Scientist: The target is the HTH-type transcriptional regulator BetI, from Alphaproteobacteria.

Target sequence: MPKLGMEPIRRAALVKATIDVIGAQGSLDVTVSQIAKRAGMSSALAHHYFGGKNQIFLAAMRQILRDFAVEVREKLHTSHTPRARAEALIAASFAPSCFAPSTVSAWMTLYAQAATQPEMHRLLLLYQRRLHSNLTHALRPLSPSPVDDAATMAALIDGLYLRAALARDTDPDTAHATALRALDRLTGANT

Starting minibinder: MTRLEKIIAIIKEARENGIDNPFSFEYADEVEEIAEKYGLDYLDLPDFDDPDVIAAKEYLDKQK

The predicted pose of the binder on its target:
Amino acid sequence: MPKLGMEPIRRAALVKATIDVIGAQGSLDVTVSQIAKRAGMSSALAHHYFGGKNQIFLAAMRQILRDFAVEVREKLHTSHTPRARAEALIAASFAPSCFAPSTVSAWMTLYAQAATQPEMHRLLLLYQRRLHSNLTHALRPLSPSPVDDAATMAALIDGLYLRAALARDTDPDTAHATALRALDRLTGANT
Amino acid sequence: MTRLEKIIAIIKEARENGIDNPFSFEYADEVEEIAEKYGLDYLDLPDFDDPDVIAAKEYLDKQK
Repeated sequence: MPKLGMEPIRRAALVKATIDVIGAQGSLDVTVSQIAKRAGMSSALAHHYFGGKNQIFLAAMRQILRDFAVEVREKLHTSHTPRARAEALIAASFAPSCFAPSTVSAWMTLYAQAATQPEMHRLLLLYQRRLHSNLTHALRPLSPSPVDDAATMAALIDGLYLRAALARDTDPDTAHATALRALDRLTGANT
Repeated sequence: MTRLEKIIAIIKEARENGIDNPFSFEYADEVEEIAEKYGLDYLDLPDFDDPDVIAAKEYLDKQK
């Protein structure tokens, strides 16, 4: 019955359970015991796979970035022009899956932990570098200043997401439309 | 392996798999898996403007 390779299945279950528990509680004050219980395993086994809460959180946040990457890839698959590629990155950032309570809580966890946890800070920097690089690449044929315009768009996307997710002074569809209008203004498509 | 040698190997294998832009969100899962094979931690993956990526691309392009 037990097979070689159960470790990836158990690690994935712990990652999913972490995202679920964070989403259900809306806080960072979760324990390895709560996560293990949600995943259907003992605390001892959960510690075997990750060593502790910070490592489980790191793995969960890494999964959030991978889920975002899947969203980007799916939208880029049908994006055959430079403009469509830029729009795909924006659309992925405001996809409904990004606003699930567990996903919102996970992003807030990343931001909060990045101030004090070196590996979480490096993960935040990885996200930021990837977004900036992808936007720069998409903007190169559309803008005379693609590096600066990508930085502007990346910061705007993050701010619009935060406002739509937490402050509620705009909704996800309005935030998405605002980002698209900014893209138009930066690339000279609309004035 | 030096960091540059690891990045050369990652780009070469990614290109063999049809991935032209390996340090993007689009191919994050695939490239992280390749990087692990060559001993580069996913947290240390570079972006397009990294000097080692530029050098690695130039090296590989001269091999054609």

All structures and effects on binding discussed here are computed predictions, not measurements.

What does F25A+E30F+L45F do to the binder?

Colleague: The binder's loop residue Phe25 sits against the target's Phe68, Ala69, Val72, Tyr127, Arg130, Leu131 and Asn134. Glu30, in its second helix, forms a salt bridge with target Arg73, and the Leu45 backbone hydrogen-bonds to target Arg129. Predicted affinity is far lower, with no reliable pose. Emptying a largely hydrophobic pocket could be costly, but the substitutions can't be judged separately.

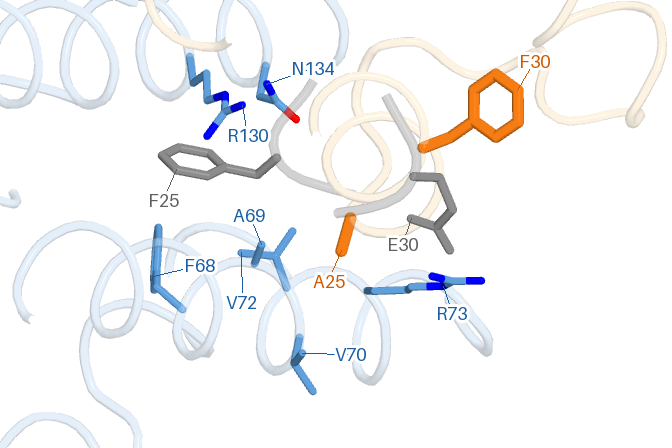
F25A and E30F, overlaid on the earlier pose near target Phe68, Val72 and Arg73, with old side chains gray, new ones orange and target residues blue. In every panel, a dashed line is a polar contact in that particular model; the description keeps to bonds found in a majority of the models.

Scientist: And E26K, where the binder's loop glutamate rests on target Arg73 and Leu76?

Colleague: It is predicted to diminish binding, and the binder's placement becomes uncertain. Lysine probably suffers from bringing a positive charge near Arg73.

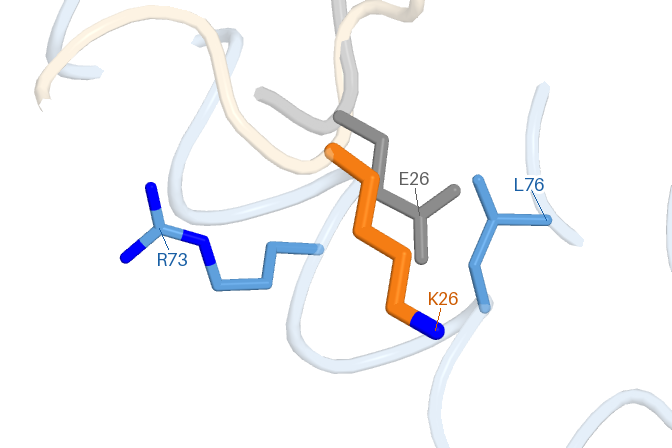
E26K beside target Arg73 and Leu76.

Scientist: Tyr42, in a binder loop, leans on target Arg62. How does Y42E fare?

Colleague: It underperforms in silico and yields no dependable pose. Glutamate might seem a natural partner for arginine, but the ring's broad surface may matter more here.

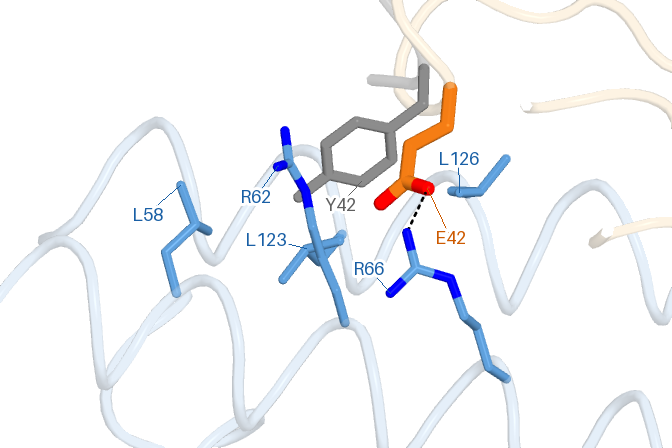
Y42E near target Arg62, Leu123 and Leu126.

Scientist: What about N21Q, at a binder loop position with no consistent target contact?

Colleague: It is predicted to be tolerated, with essentially no change. The longer amide only grazes target His137, apparently adding little. We keep the starting sequence as the working design.

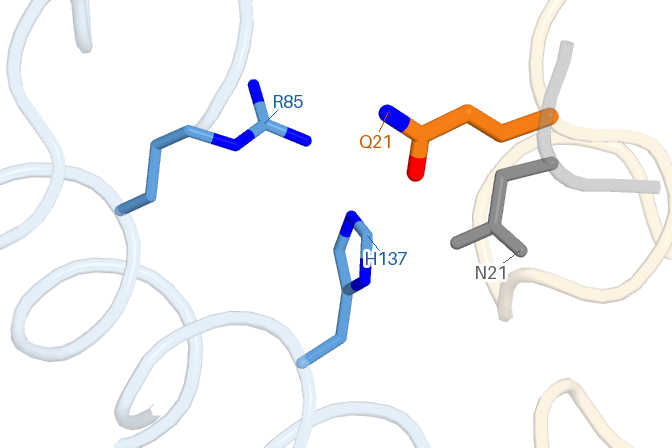
N21Q near target Arg85 and His137.

Scientist: The binder's loop residue Leu43 lies against target Glu119, Arg122 and Leu123. What happens with L43E?

Colleague: Predicted affinity decreases, and no clear binding arrangement emerges. A carboxylate could pair with Arg122, but it may be repelled by Glu119 and make a poor neighbor for Leu123.

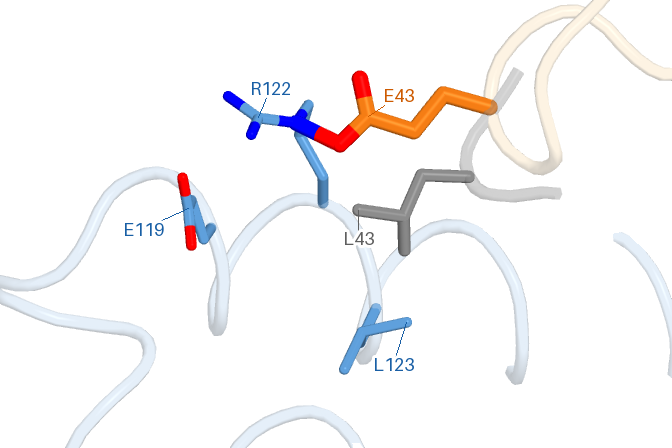
L43E with target Glu119, Arg122 and Leu123.

Scientist: How about E26D+Y42F+D44E?

Colleague: The binder's Glu26 touches target Arg73 and Leu76, Tyr42 touches Arg62, and Asp44 makes a salt bridge with Arg122. The combination is predicted to be severely damaging, leaving the pose unresolved. Each substitution is conservative, so acid length or the tyrosine hydroxyl may matter, though we can't tell which.

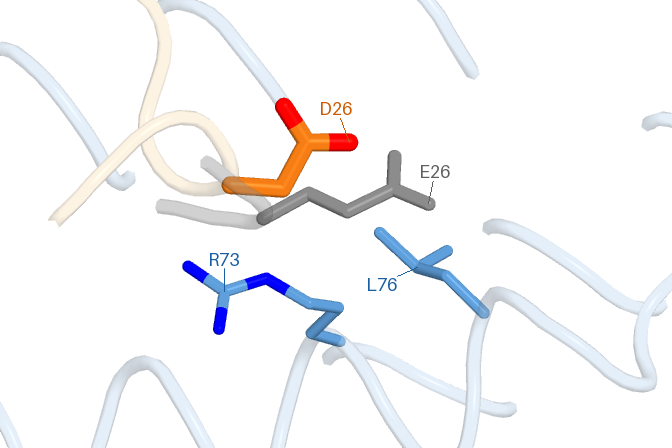
E26D next to target Arg73 and Leu76.

Scientist: Glu32, in the binder's second helix, forms salt bridges with target Arg62, Arg66 and Arg130. What does E32S do?

Colleague: Predicted affinity drops sharply, and the binder has no convincing placement. Serine is short and neutral, so it presumably leaves that arginine cluster without a counter-charge.

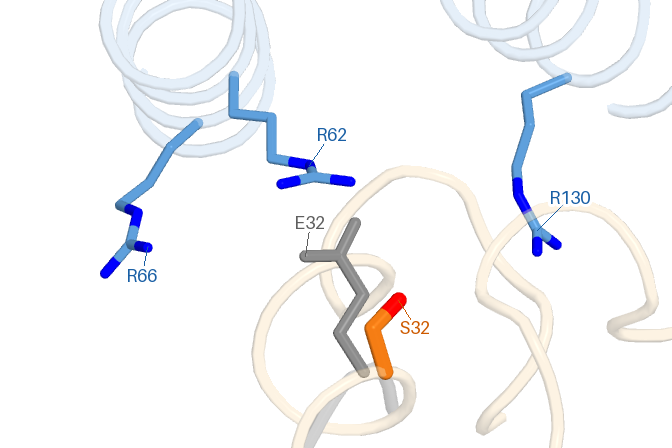
E32S facing target Arg62, Arg66 and Arg130.

Scientist: What comes of L43R+D47P+F48W?

Colleague: These are all binder loop positions. Leu43 contacts target Glu119, Arg122 and Leu123, Asp47 lies on Arg129, and Phe48 meets Ser133 and His137. The variant is predicted to boost binding greatly and becomes the working design.

Arg43 rests against target Arg122 despite their like charges, and its backbone hydrogen-bonds to Arg129. Pro47 keeps the Arg129 contact, while Trp48 touches Ser133 and bonds to it through the backbone. Elsewhere, binder Asn21 reaches His137, the Phe23 backbone bonds to Ser133 and Tyr42 meets Leu126, though Asp29 stops packing against Arg66. Proline may stiffen the loop in a useful shape, but no single substitution can take the credit.

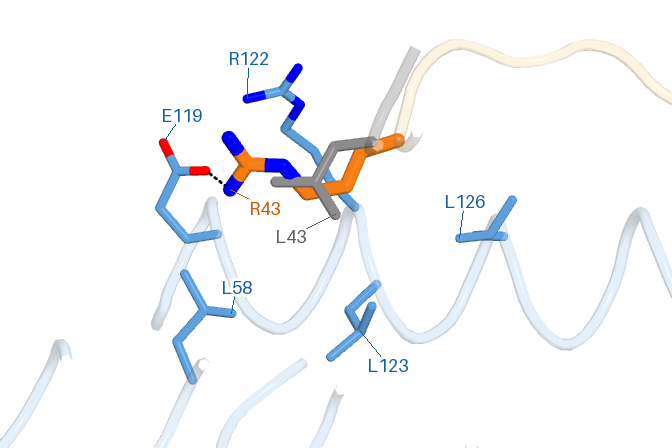
L43R among target Glu119, Arg122, Leu123 and Leu126.

Scientist: With the binder's Asn21 now touching target His137, what does N21I give?

Colleague: Predicted affinity is lower. Isoleucine still touches His137, and binder Phe25 gains contact with target Leu89 and Asn134. However, the hydrogen bonds from binder Phe23 to Ser133 and from Asp49 to His132 disappear, as does Glu26's contact with Leu76. Those losses may outweigh the gains.

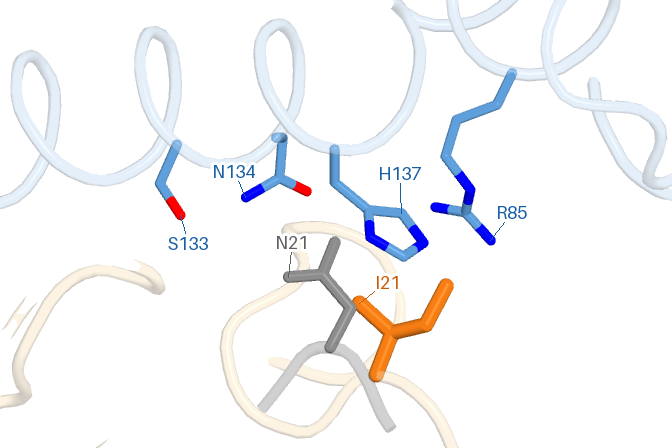
N21I near target Ser133, Asn134 and His137.

Scientist: And E32M? The binder's glutamate still pairs with target Arg62, Arg66 and Arg130, and also lies along Arg130.

Colleague: It underperforms badly in silico, with no trustworthy pose. Methionine has the reach that serine lacks, which suggests that length without charge is insufficient.

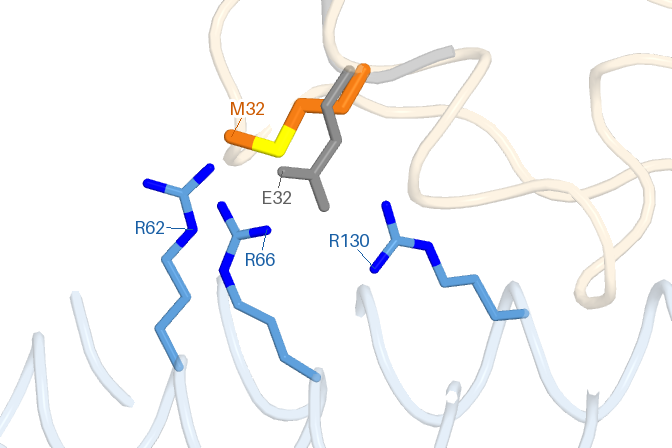
E32M, overlaid on the earlier pose, with target Arg62, Arg66 and Arg130.

Scientist: The binder's Glu26 now hydrogen-bonds through its backbone to target Arg73 and touches Leu76. How does E26M do?

Colleague: Predicted affinity decreases steeply, and the pose is uncertain. Methionine could in principle keep both contacts. Taken with the lysine result, this suggests that the negative charge itself is useful near Arg73.

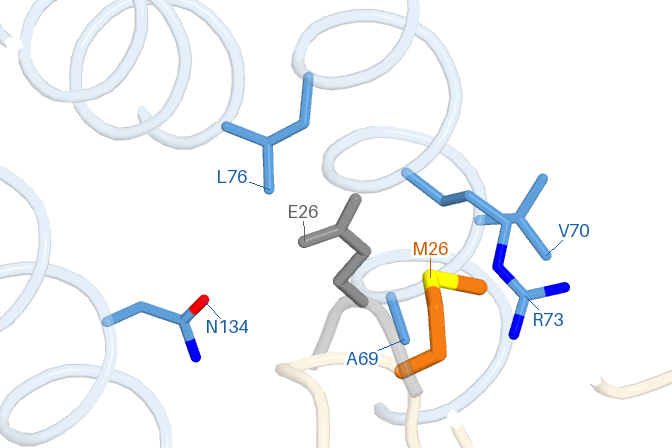
E26M beside target Arg73 and Leu76.

Scientist: What about F25T+P46Q+W48F?

Colleague: The binder's Phe25 fills the pocket around target Phe68, Val72, Tyr127 and Leu131, with a backbone bond to Asn134. Pro46 just brushes Arg129, and Trp48 touches and bonds to Ser133. The set is predicted to diminish binding heavily, and no reliable complex forms. Shrinking Phe25 is again a plausible cause, but again it isn't isolated.

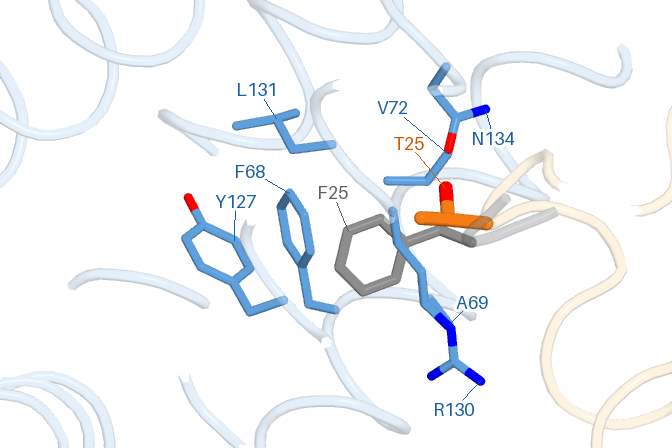
F25T, overlaid on the earlier pose, among target Phe68, Val72, Tyr127 and Leu131.

Scientist: And D44N+L45V+D49A, along the same binder loop as Pro46?

Colleague: Asp44 pairs with target Arg122, Leu45 lightly touches Leu126, Arg129 and Arg130, and Asp49 hydrogen-bonds to His132. Predicted affinity is much lower, without a well-defined pose. Removing acids from a loop facing a basic surface could explain it, although the branched valine might also distort the loop.

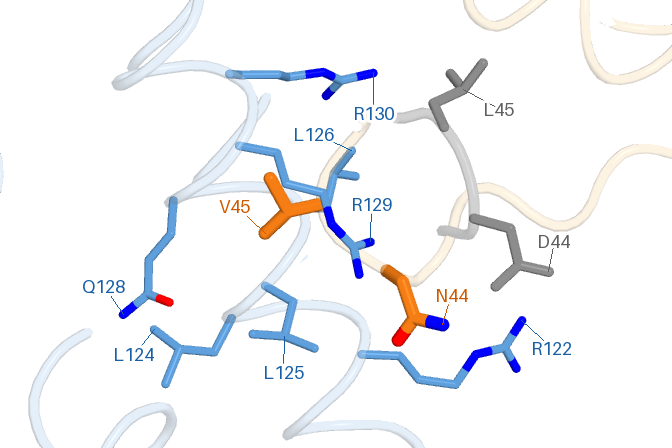
D44N and L45V, overlaid on the earlier pose, near target Arg122, Leu126 and Arg129.

Scientist: The binder's loop residue Ser24 only skims target Arg130, Ser133 and Asn134. What does S24E do?

Colleague: It is predicted to be very damaging, and the binder finds no settled position. Such light contacts don't explain that. Perhaps glutamate is too large for the space, or disturbs the loop that presents Phe25.

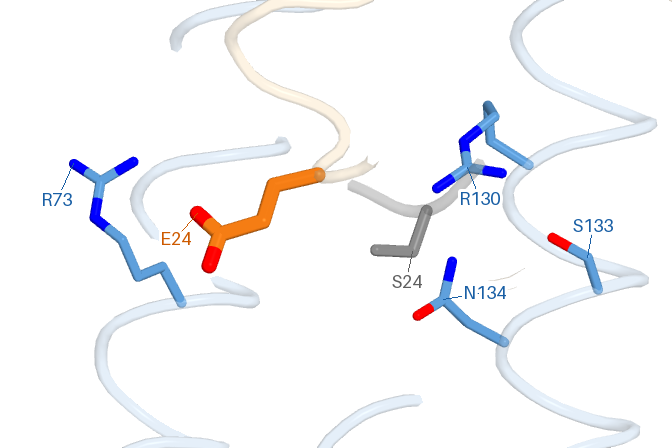
S24E near target Arg130, Ser133 and Asn134.

Scientist: How about W48E, where the binder's tryptophan lies on target Ser133 and bonds to it through the backbone?

Colleague: It outperforms the working design in silico and replaces it. Glu48 hydrogen-bonds to target Ser133 and His137, and binder Asn21 also bonds to Ser133. Hydrogen bonds from binder Phe23 to Ser133, Arg43 to Arg129 and Asp49 to His132 are lost. This polar patch seems to suit a hydrogen-bond acceptor better than a bulky ring.

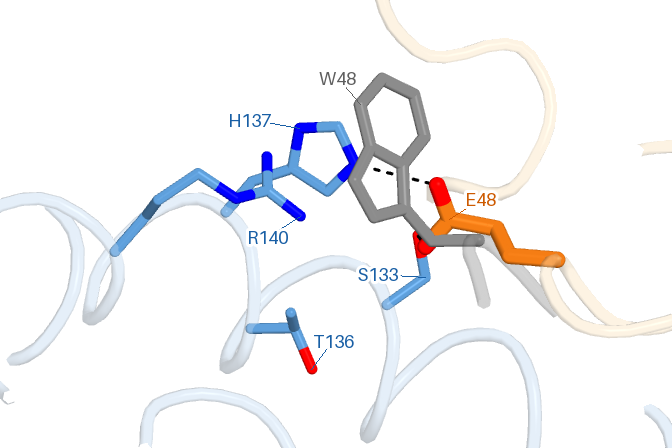
W48E with target Ser133, His137 and Arg140.

Scientist: In this design, the binder's Glu32 forms salt bridges with target Arg62 and Arg130. What happens with E32Q?

Colleague: Predicted affinity decreases dramatically. Gln32 lies against target Leu126 instead, while binder Asp29 loses its salt bridge to Arg66 and Glu48 its bond to His137. Glutamine has nearly glutamate's shape, so this is the clearest sign that the position needs negative charge.

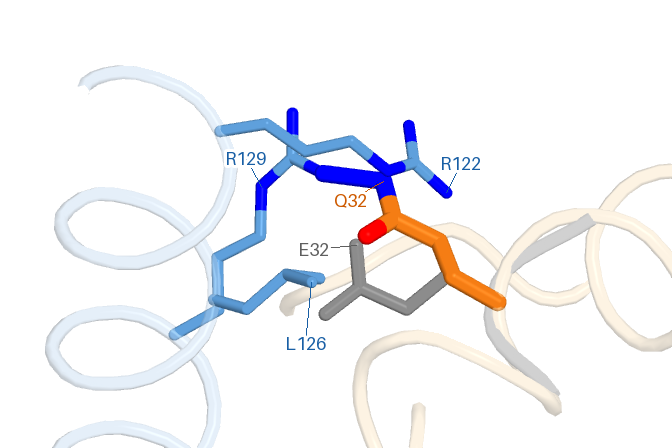
E32Q, with the earlier binder overlaid on the new pose, near target Arg122, Leu126 and Arg129.

Scientist: The binder's Pro47 sits against target Arg129. How does P47Y compare?

Colleague: It is predicted to diminish binding. Tyrosine touches both Arg129 and His132 on the target, and backbone bonds form from binder Phe23 and Glu48 to Ser133 and from Arg43 to Arg129. But the earlier bonds from Asn21 and Glu48 to Ser133 go, along with binder Ala28's contact with Arg130. That trade doesn't clearly explain the result; proline's rigidity may be worth more than the extra surface.

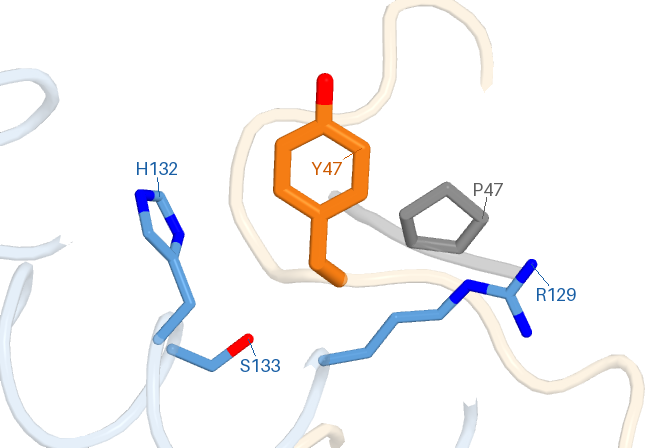
P47Y near target Arg129, His132 and Ser133.

Scientist: What about N21I on this working design, where the binder's Asn21 bonds to target Ser133 and touches His137?

Colleague: Here it is predicted to be advantageous, and it is carried forward. Ile21 keeps the His137 contact. Backbone bonds appear from binder Phe23 and Glu48 to Ser133 and from Arg43 to Arg129, while Glu48 gives up its previous bonds to Ser133 and His137. The earlier N21I variant differed only in having Trp48, so these positions seem coupled. Perhaps isoleucine fits beside His137 better without the bulky tryptophan nearby.

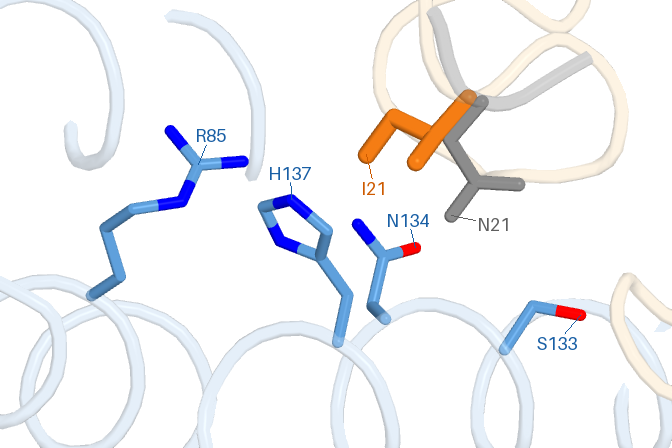
N21I beside target Ser133, Asn134 and His137.

Scientist: Which design comes out best overall?

Colleague: That one, which is N21I+L43R+D47P+F48E relative to the start. Its predicted affinity is far higher than the starting binder's, and its interface is modelled with confidence.

Final sequence: MTRLEKIIAIIKEARENGIDIPFSFEYADEVEEIAEKYGLDYRDLPPEDDPDVIAAKEYLDKQK

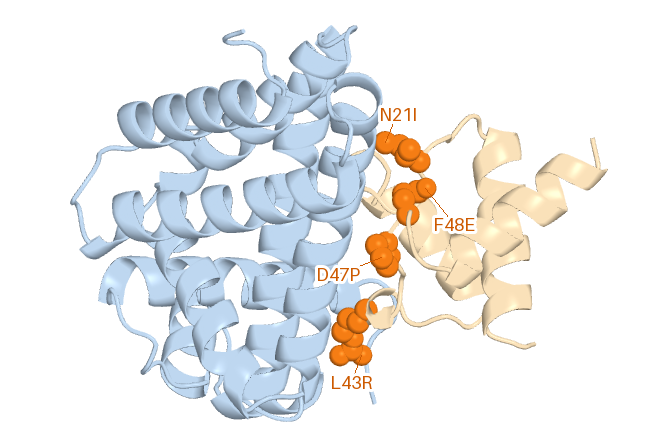
The whole final complex, with the target pale blue, the binder pale orange and the side chains that differ from the start as orange spheres.

Scientist: So what does this target want from a binder?

Colleague: The predictions favor well-placed acids against its arginine-rich helices. The strongest case is binder Glu32, facing target Arg62, Arg66 and Arg130, where serine, methionine and glutamine all sharply lower predicted affinity. Position 26 also prefers glutamate, which in the final model touches Leu76 and pairs with Arg85. Binder Asp29 pairs with Arg66 and Arg73, and Asp41 and Asp44 with Arg122, though none of these aspartates is varied alone.

Alongside those charges, the models favor aromatic packing: binder Tyr42 against target Arg62, Leu123 and Leu126, and Phe25 in the pocket around Phe68, Val72, Tyr127 and Leu131. The case for Phe25 rests on its contacts and on combined substitutions.

In the binder's loops, they favor proline over tyrosine at 47, against target Arg129, and glutamate over tryptophan at 48, by Ser133. Isoleucine at 21, against His137, helps with Glu48 but hurts with Trp48. Arg43 is compatible with the best design, though its own contribution is unknown.

The predictions argue against removing the charge at 26 or 32, and against adding acids indiscriminately: glutamate at 24, 42 or 43 is predicted to diminish binding, even with target arginines close by.